The target is an HPt (histidine phosphotransfer) domain-containing protein from an Armatimonadota bacterium, and the sequence used here may be just one domain of it.

Target sequence: MTEQINRDQNWLNEARSRYIESGSKKISDLEQAIEEVKSDPENKNQKRRLGRLLHNLIGSGASYGFPEISEIARYMAECIKSKSKNEPRLDEETIKNLQRSLNRLRDLFKKLQAQ

The binder is a nanobody (VHH), numbered sequentially along its chain rather than by an antibody scheme.

Starting design: QVQLQESGGGLVQAGGSLRLSCAASGNTSSINIMGWYRQAPGKERELVASITFTGTTYYADSVKGRFTISRDNAKNTVYLQMNSLKPEDTAVYYCAADDNFFGSGGRLRPEHVGYWGQGTQVTVSS

Structure prediction before any mutation:
């Protein structure tokens, strides 16, 4: 329970802080990906890119100790995979649901950044 | 700001059913958990049921098995289906929501409520 343990805890806190600090970029990337799916709905690549961003966020949220980030990202991922994977188009209700969930993520990152 | 609007209250005979609705408007992305509290005459307000936007639910023991909470995220609306109503369920029912609370589980504790509805009366006659 010595200085080495204190240094390890410091490193983890700094890593978590840098993760939260990167929240603006994560939100911007998701916003762009949702807009691309909305504006180019027959393009499977756009939906696939959105899925990758969400998958990465699910993993990273849990890994850095922010399960609420992972929960929101998992909800969004479920929204986009409820149809056949050969059907690229997401309906208007799904797009609105993704946009609302993005706003929840934005607010969560803001709250965590203010801590 | 968020506004919560309840509907669906009324008078019903014991054994009957009612469905309450609560629509949220305004900055609804600040809401993660919505639910229902109730207050009977002379009693403290108590949590009845709550639900997160991802679908995780909480029920008070007194209503478990009889009440079902559900949520339509597209409409920002929560519903409370109340079956097998008893005179003991008579109360003013208040819609409640958090304000940017990111906690675990589906339970909307009173210290995390940020918004209250005006209440709707439910009266169960014997």
């Amino acid at each position: 329970m010595t200085e080495q343990i204190n240094r390890d805890q410091n490193w983890l806190n700094e890593a978590r802080s840098r993760y939260i600090e990167s929240g603006s970029k994560k939100i911007s990337d998701l916003e762009q990906a949702i807009e691309e799916v909305k504006s180019d709905p027959e393009n499977k690549n756009q939906k696939r890119r959105l899925g990758r961003l969400l998958h990465n966020l699910i993993g990273s949220g849990a890994s850095y100790g922010f399960p609420e980030i992972s929960e929101i990202a998992r909800y969004m991922a479920e929204c986009i995979k409820s149809k056949s994977k050969n059907e690229p188009r997401l309906d208007e209700e799904t797009i609105k649901n993704l946009q609302r969930s993005l706003n929840r993520l934005r607010d969560l990152f803001k709250k965590l950044q203010a801590q | 700001q968020v506004q919560l609007q309840e509907s669906g209250g009324g008078l019903v005979q014991a054994g009957g059913s009612l469905r309450l609705s609560c629509a949220a408007s305004g900055n609804t992305s600040s809401i993660n958990i919505m639910g229902w509290y109730r207050q009977a005459p002379g009693k403290e307000r108590e949590l009845v049921a709550s639900i997160t936007f991802t679908g995780t639910t909480y029920y008070a023991d007194s209503v478990k098995g009889r009440f079902t909470i559900s949520r339509d995220n597209a409409k920002n609306t929560v519903y409370l289906q109340m079956n097998s109503l008893k005179p003991e369920d008579t109360a003013v029912y208040y819609c409640a929501a958090d304000d940017n609370f990111f906690g675990s589980g589906g339970r909307l504790r009173p210290e995390h409520v940020g918004y209250w509805g005006q209440g709707t009366q439910v009266t169960v006659s014997s």

The site is mostly helical, with the target's hydrophobic I72, Y75 and L108 set among acidic E68, E71 and D107 and basic R104 and K111. At the start, the nanobody meets it with F53 and T54 from CDR2 and F102 from CDR3. The backbones of its I31 and N100 hydrogen-bond to target R104 and K111, respectively, and its framework N73 bonds to target Y75. All structures and binding effects described here are computed, not measured.

## Round 1: S29H and N32I

Two small polar residues in CDR1 change together. S29 lightly brushes target N103, R104 and D107, while N32 just reaches R104. The pair is predicted to weaken binding, and the starting design remains the current lead. The variant has no reliable pose, so its contacts cannot tell us which substitution is responsible.

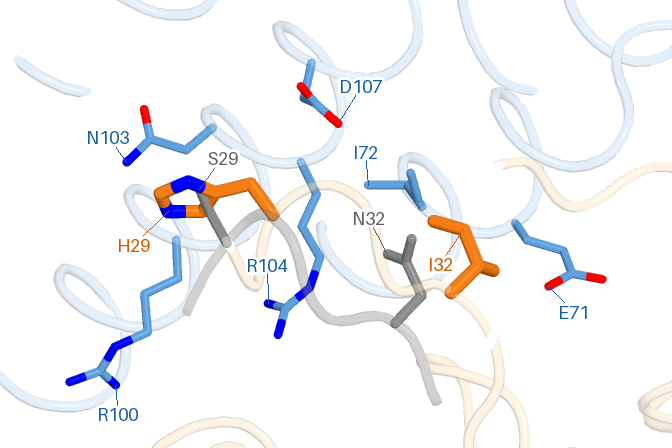
S29H and N32I near target N103, R104 and D107, with old side chains in gray, new ones in orange and target residues in blue. Each close-up shows one of several predicted models, with close polar atoms joined by dashes; the text follows the consensus of the predictions, so the two can differ.

## Round 2: S29W

Alone this time, the serine grazing target N103, R104 and D107 becomes tryptophan. Predicted binding weakens, and the substitution is dropped. No dependable pose emerges, but a large indole may be hard to fit where a serine already reaches the target.

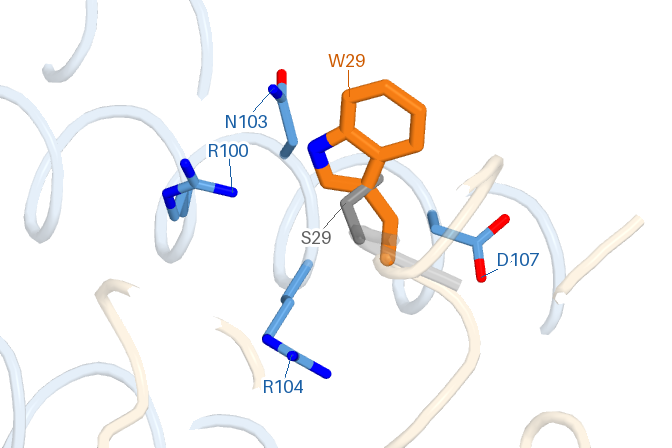
S29W beside target R100, N103, R104 and D107.

## Round 3: S29A and F53Y

S29A removes the hydroxyl from that same serine, while F53Y adds one to the CDR2 ring lying against target I72, Y75 and R104. Together they are predicted to weaken binding, so the lead stays. The complex is too uncertain to interpret. Every variant so far has lost S29, which hints that the serine is useful, though this round cannot separate the two changes.

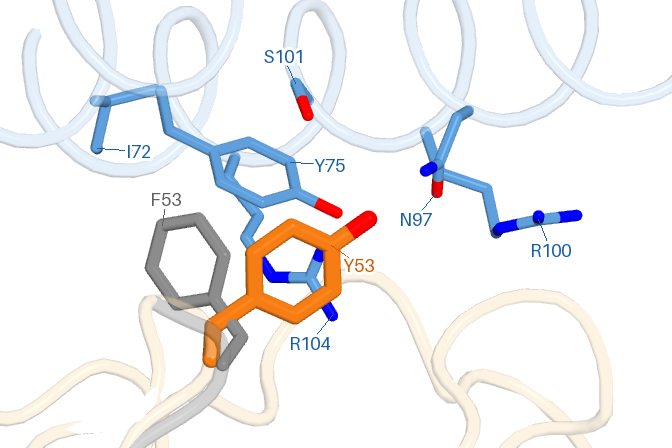
F53Y, overlaid on the earlier design's pose, among target I72, Y75, S101 and R104.

## Round 4: T56R

T56 in CDR2, which has no persistent contact with the target, becomes arginine. This is predicted to strengthen binding, and the variant becomes the current lead. R56 forms a salt bridge with target E71, probably because its long, positive side chain spans a gap that threonine cannot. Meanwhile, binder F102 gains contact with target E71 and loses it with L108.

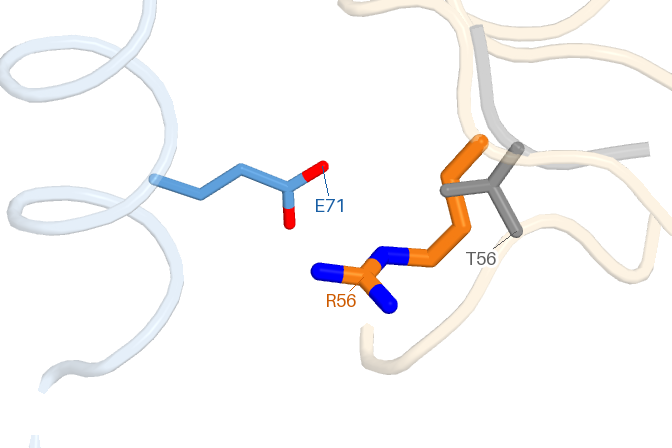
T56R and target E71.

## Round 5: T54K

Lysine replaces CDR2's T54, which hydrogen-bonds to target E71 and rests against both E71 and Y75. The change is predicted to weaken binding sharply and is discarded. There is no trustworthy pose to inspect. Another positive charge near E71 might look attractive, but binder R56 already pairs with that carboxylate, and lysine may be too long for the threonine's space.

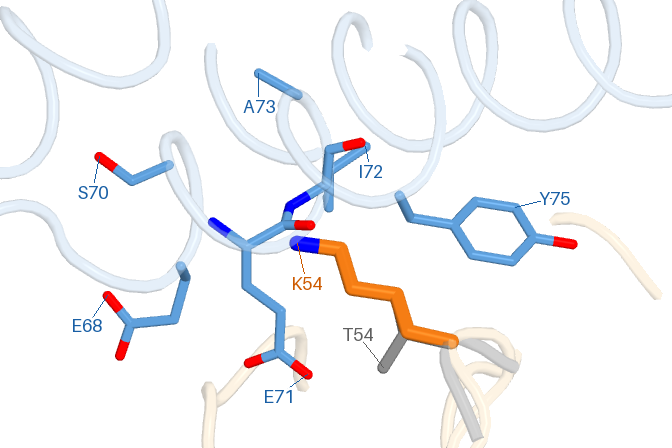
T54K, placed on the earlier design's pose, near target E71, I72 and Y75.

## Round 6: N32D, T52E and F102L

Each CDR takes a substitution. In the current lead, N32 hydrogen-bonds to target R104, T52 skims E71, and F102 lies against E68 and E71. Predicted binding is much weaker, and the lead is unchanged. With no credible pose, the cause stays open. A glutamate at binder position 52 could repel target E71, but the other two changes may also contribute.

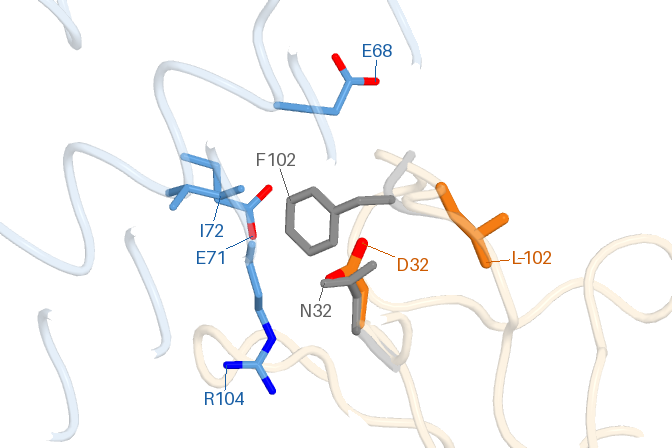
F102L and N32D, superimposed on the earlier design's pose, with target E68, E71, I72 and R104.

## Round 7: F53Y and T54V

These neighbours sit in CDR2, where F53 contacts target I72, Y75 and R104, and T54 touches Y75 and hydrogen-bonds to E71. The combination is predicted to strengthen binding, and both substitutions join R56 in the lead.

Y53 keeps its ring against target Y75 and R104, now also meets S101, and hydrogen-bonds to N97 and to both the side chain and backbone of S101. V54 gives up the bond to E71 but still leans on Y75. Elsewhere, the backbone of binder T28 bonds to target R104, and binder F102 trades E71 for L108.

The tyrosine hydroxyl plausibly adds polar anchoring, while valine preserves threonine's branched shape. Since F53Y was also part of the weaker variant in round 3, its company seems to matter, and the credit belongs to the pair.

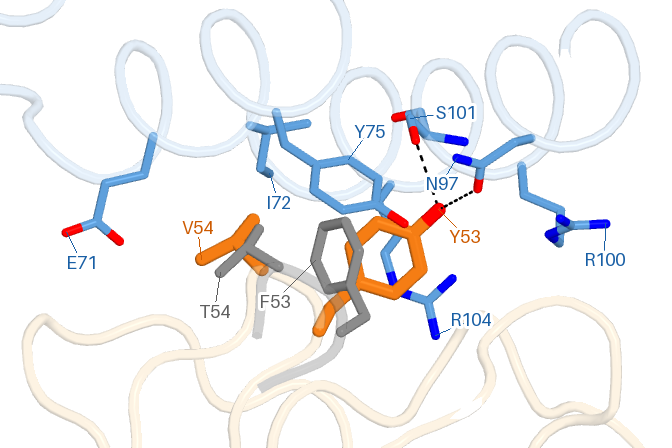
F53Y and T54V with target E71, Y75, N97, S101 and R104.

## Round 8: Y53H, F101Y and F102K

Histidine replaces the tyrosine bonded to target N97 and S101. In CDR3, F101 only grazes target K111, whereas F102 rests on D107, L108 and K111. The trio is predicted to weaken binding greatly and is not kept. No pose is reliable, but histidine may fall short of the tyrosine's partners, and lysine would bring a positive charge close to target L108 and K111.

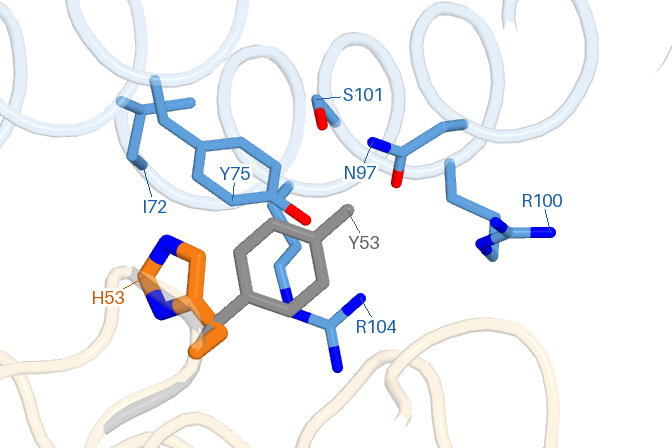
Y53H, laid over the earlier design's pose, near target Y75, N97, S101 and R104.

## Round 9: I31E

I31 in CDR1 hydrogen-bonds to target R104 through its backbone. Making it glutamate is predicted to weaken binding severely, so isoleucine stays. The variant cannot be placed with confidence, and the old contact does not explain the loss, since glutamate has the same backbone. Perhaps the hydrophobic side chain helps hold the loop in shape.

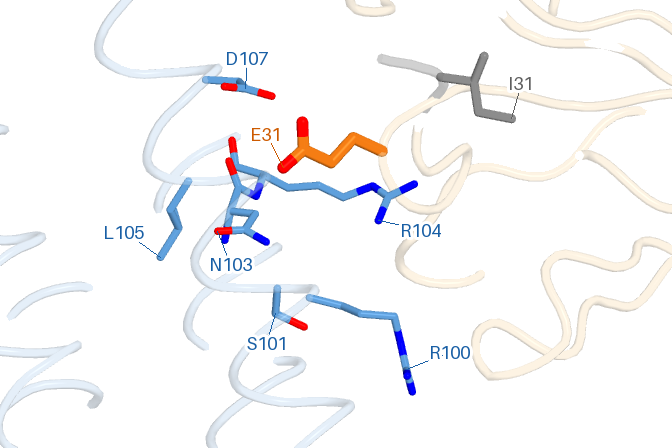
I31E, mapped onto the earlier design's pose, beside target N103, R104 and D107.

## Round 10: Y58N, F101V and F102V

Three aromatic residues become smaller. Y58 in CDR2 has no lasting target contact, F101 brushes target K111, and F102 covers D107, L108 and K111. The set is predicted to strengthen binding, and all three are carried forward.

N58 still makes no steady contact, V101 just reaches target E68, and V102 settles against L112. Binder N100 gains a hydrogen bond to target D107 and the G103 backbone gains one to E68, while binder N73 loses its bond to Y75. Smaller side chains may let CDR3 seat more closely, although no single substitution is isolated.

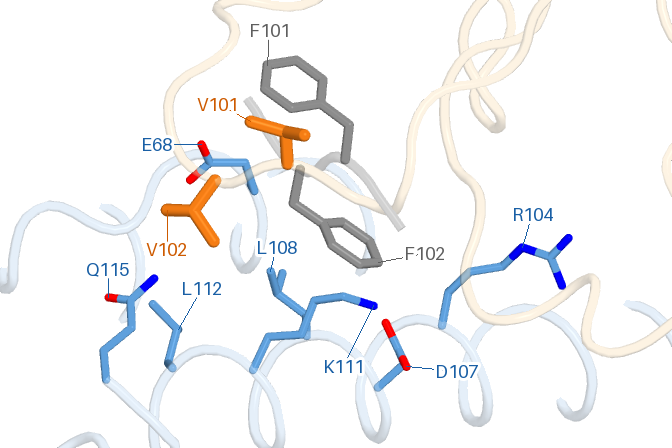
F101V and F102V with target E68, D107, L108, K111 and L112.

## Round 11: V54F

V54, now nestled against target E71 and Y75, becomes phenylalanine. Binding is predicted to weaken substantially, and valine is retained. No convincing pose is found. Taken with T54K, this suggests a size limit, with threonine and valine fitting where longer side chains, charged or hydrophobic, do not.

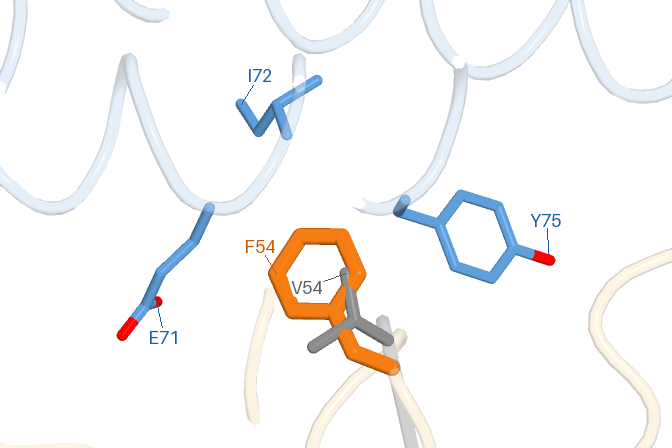
V54F next to target E71, I72 and Y75.

## Round 12: G103Y

Tyrosine replaces the CDR3 glycine whose backbone bonds to target E68. The substitution is predicted to weaken binding and is set aside. Y103 finds a contact with target P67, but the bond to E68 disappears, as does the one between binder N100 and target D107. Glycine probably permits a loop conformation that supports both.

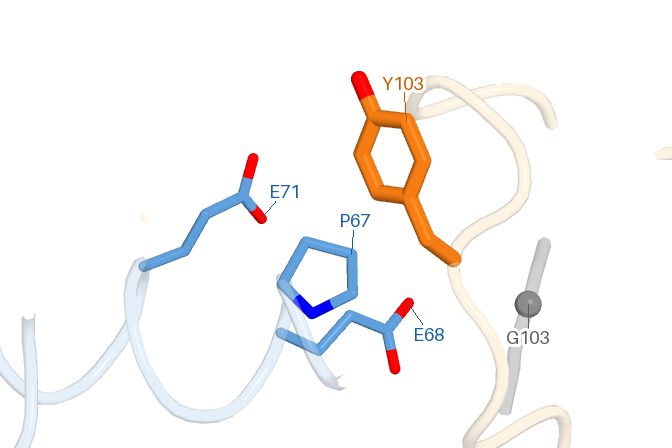
G103Y with target P67, E68 and E71.

## Round 13: Y53F, V54F and R56T

In CDR2, Y53 bonds to target S101, V54 contacts E71 and Y75, and R56 pairs with E71. Restoring the starting residues at 53 and 56 while enlarging 54 is predicted to weaken binding heavily, and the lead holds. The pose is uncertain, but the hydroxyl and the charge behind those polar contacts are gone. V54F was very costly alone, so we cannot tell what the reversions add.

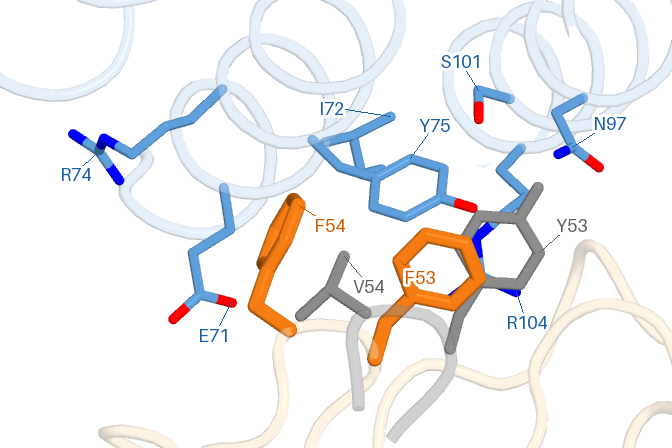
Y53F and V54F among target E71, I72, Y75, S101 and R104.

## Round 14: Y53W, R56K and S104F

Y53 lies against target Y75, S101 and R104, R56 makes its salt bridge to E71, and S104 in CDR3 lightly touches E68. With all three replaced, predicted binding is far weaker, and none is adopted.

W53 keeps that packing, adds target R100 and still bonds to the S101 side chain, but loses the bond to its backbone. K56 scarcely reaches E71, and F104 only grazes E68. Binder S29 gains a bond to target D107, V54 meets I72, and N100 switches from the side chain of D107 to its backbone. The lost salt bridge and altered hydrogen bonds may outweigh these gains.

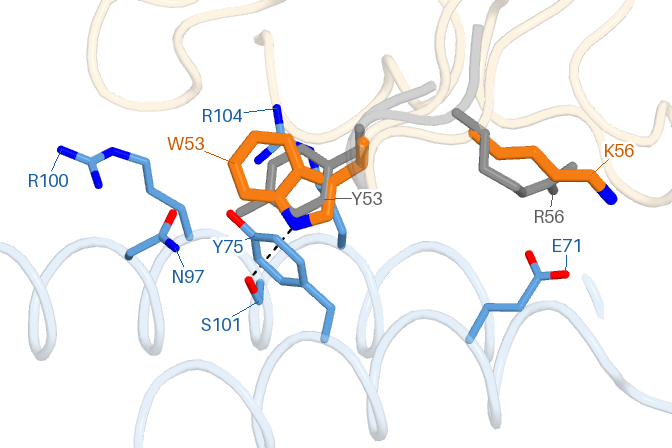
Y53W and R56K with target E71, Y75, R100, S101 and R104.

## Round 15: D99Q

D99 in CDR3 forms a salt bridge with target K111, and glutamine removes its charge. This is predicted to strengthen binding, and the variant takes the lead. Q99 now holds K111 through a backbone hydrogen bond, as does binder S30. Binder V54 picks up target I72, and N100 bonds to the backbone of R104. The benefit likely comes from a small resettling across the CDRs that is worth more than a possibly solvent-exposed salt bridge.

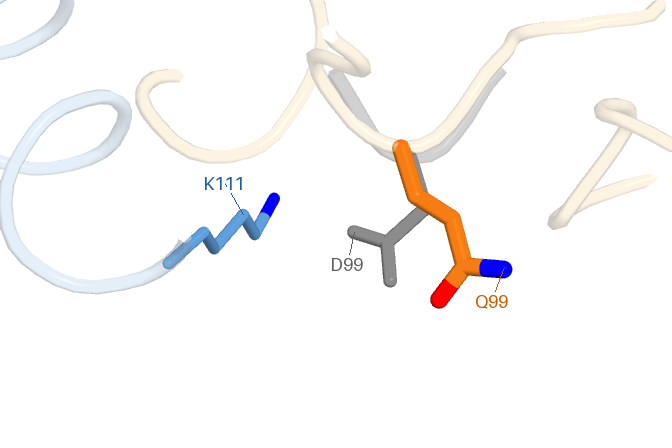
D99Q and target K111.

## The final design

The best design is the round 15 lead, carrying F53Y, T54V, R56 from T56R, Y58N, D99Q, F101V and F102V. It is predicted to bind far more strongly than the start, and its interface is modelled with confidence.

Final sequence: QVQLQESGGGLVQAGGSLRLSCAASGNTSSINIMGWYRQAPGKERELVASITYVGRTNYADSVKGRFTISRDNAKNTVYLQMNSLKPEDTAVYYCAADQNVVGSGGRLRPEHVGYWGQGTQVTVSS

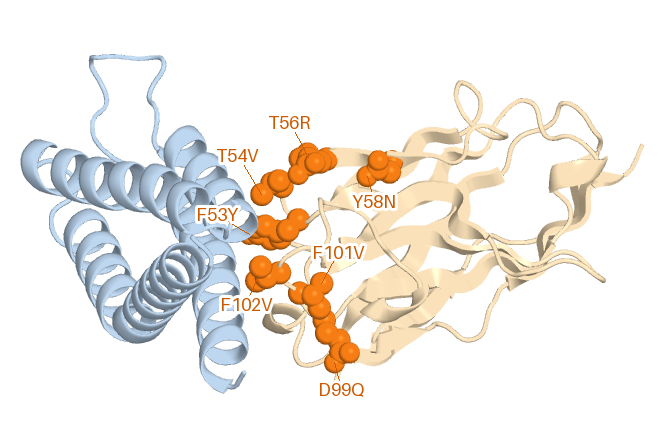
The whole final complex, with the target in pale blue, the binder in pale orange and side chains that differ from the start as orange spheres.

## What this target wants

In CDR2, the predictions favor tyrosine at 53 to lie against target Y75 and R104 and bond to S101, paired with a compact valine at 54 against E71, I72 and Y75. Arginine at 56 supplies the reach and charge for target E71.

In CDR3, they favor neutral glutamine at 99, asparagine at 100 for target D107 and R104, a modest hydrophobic side chain at 102 for L108 and L112, and glycine at 103 to bring the backbone to E68. CDR1 holds target R104 and K111 through its backbone and fares best with S29 and I31 left in place.

The predictions argue against long or bulky side chains at binder position 54, large aromatics at 29 or 103, and glutamate at 31. An opposite charge nearby on the target is not sufficient reason to add a charged residue, since the side chain must also fit and let its loop sit well.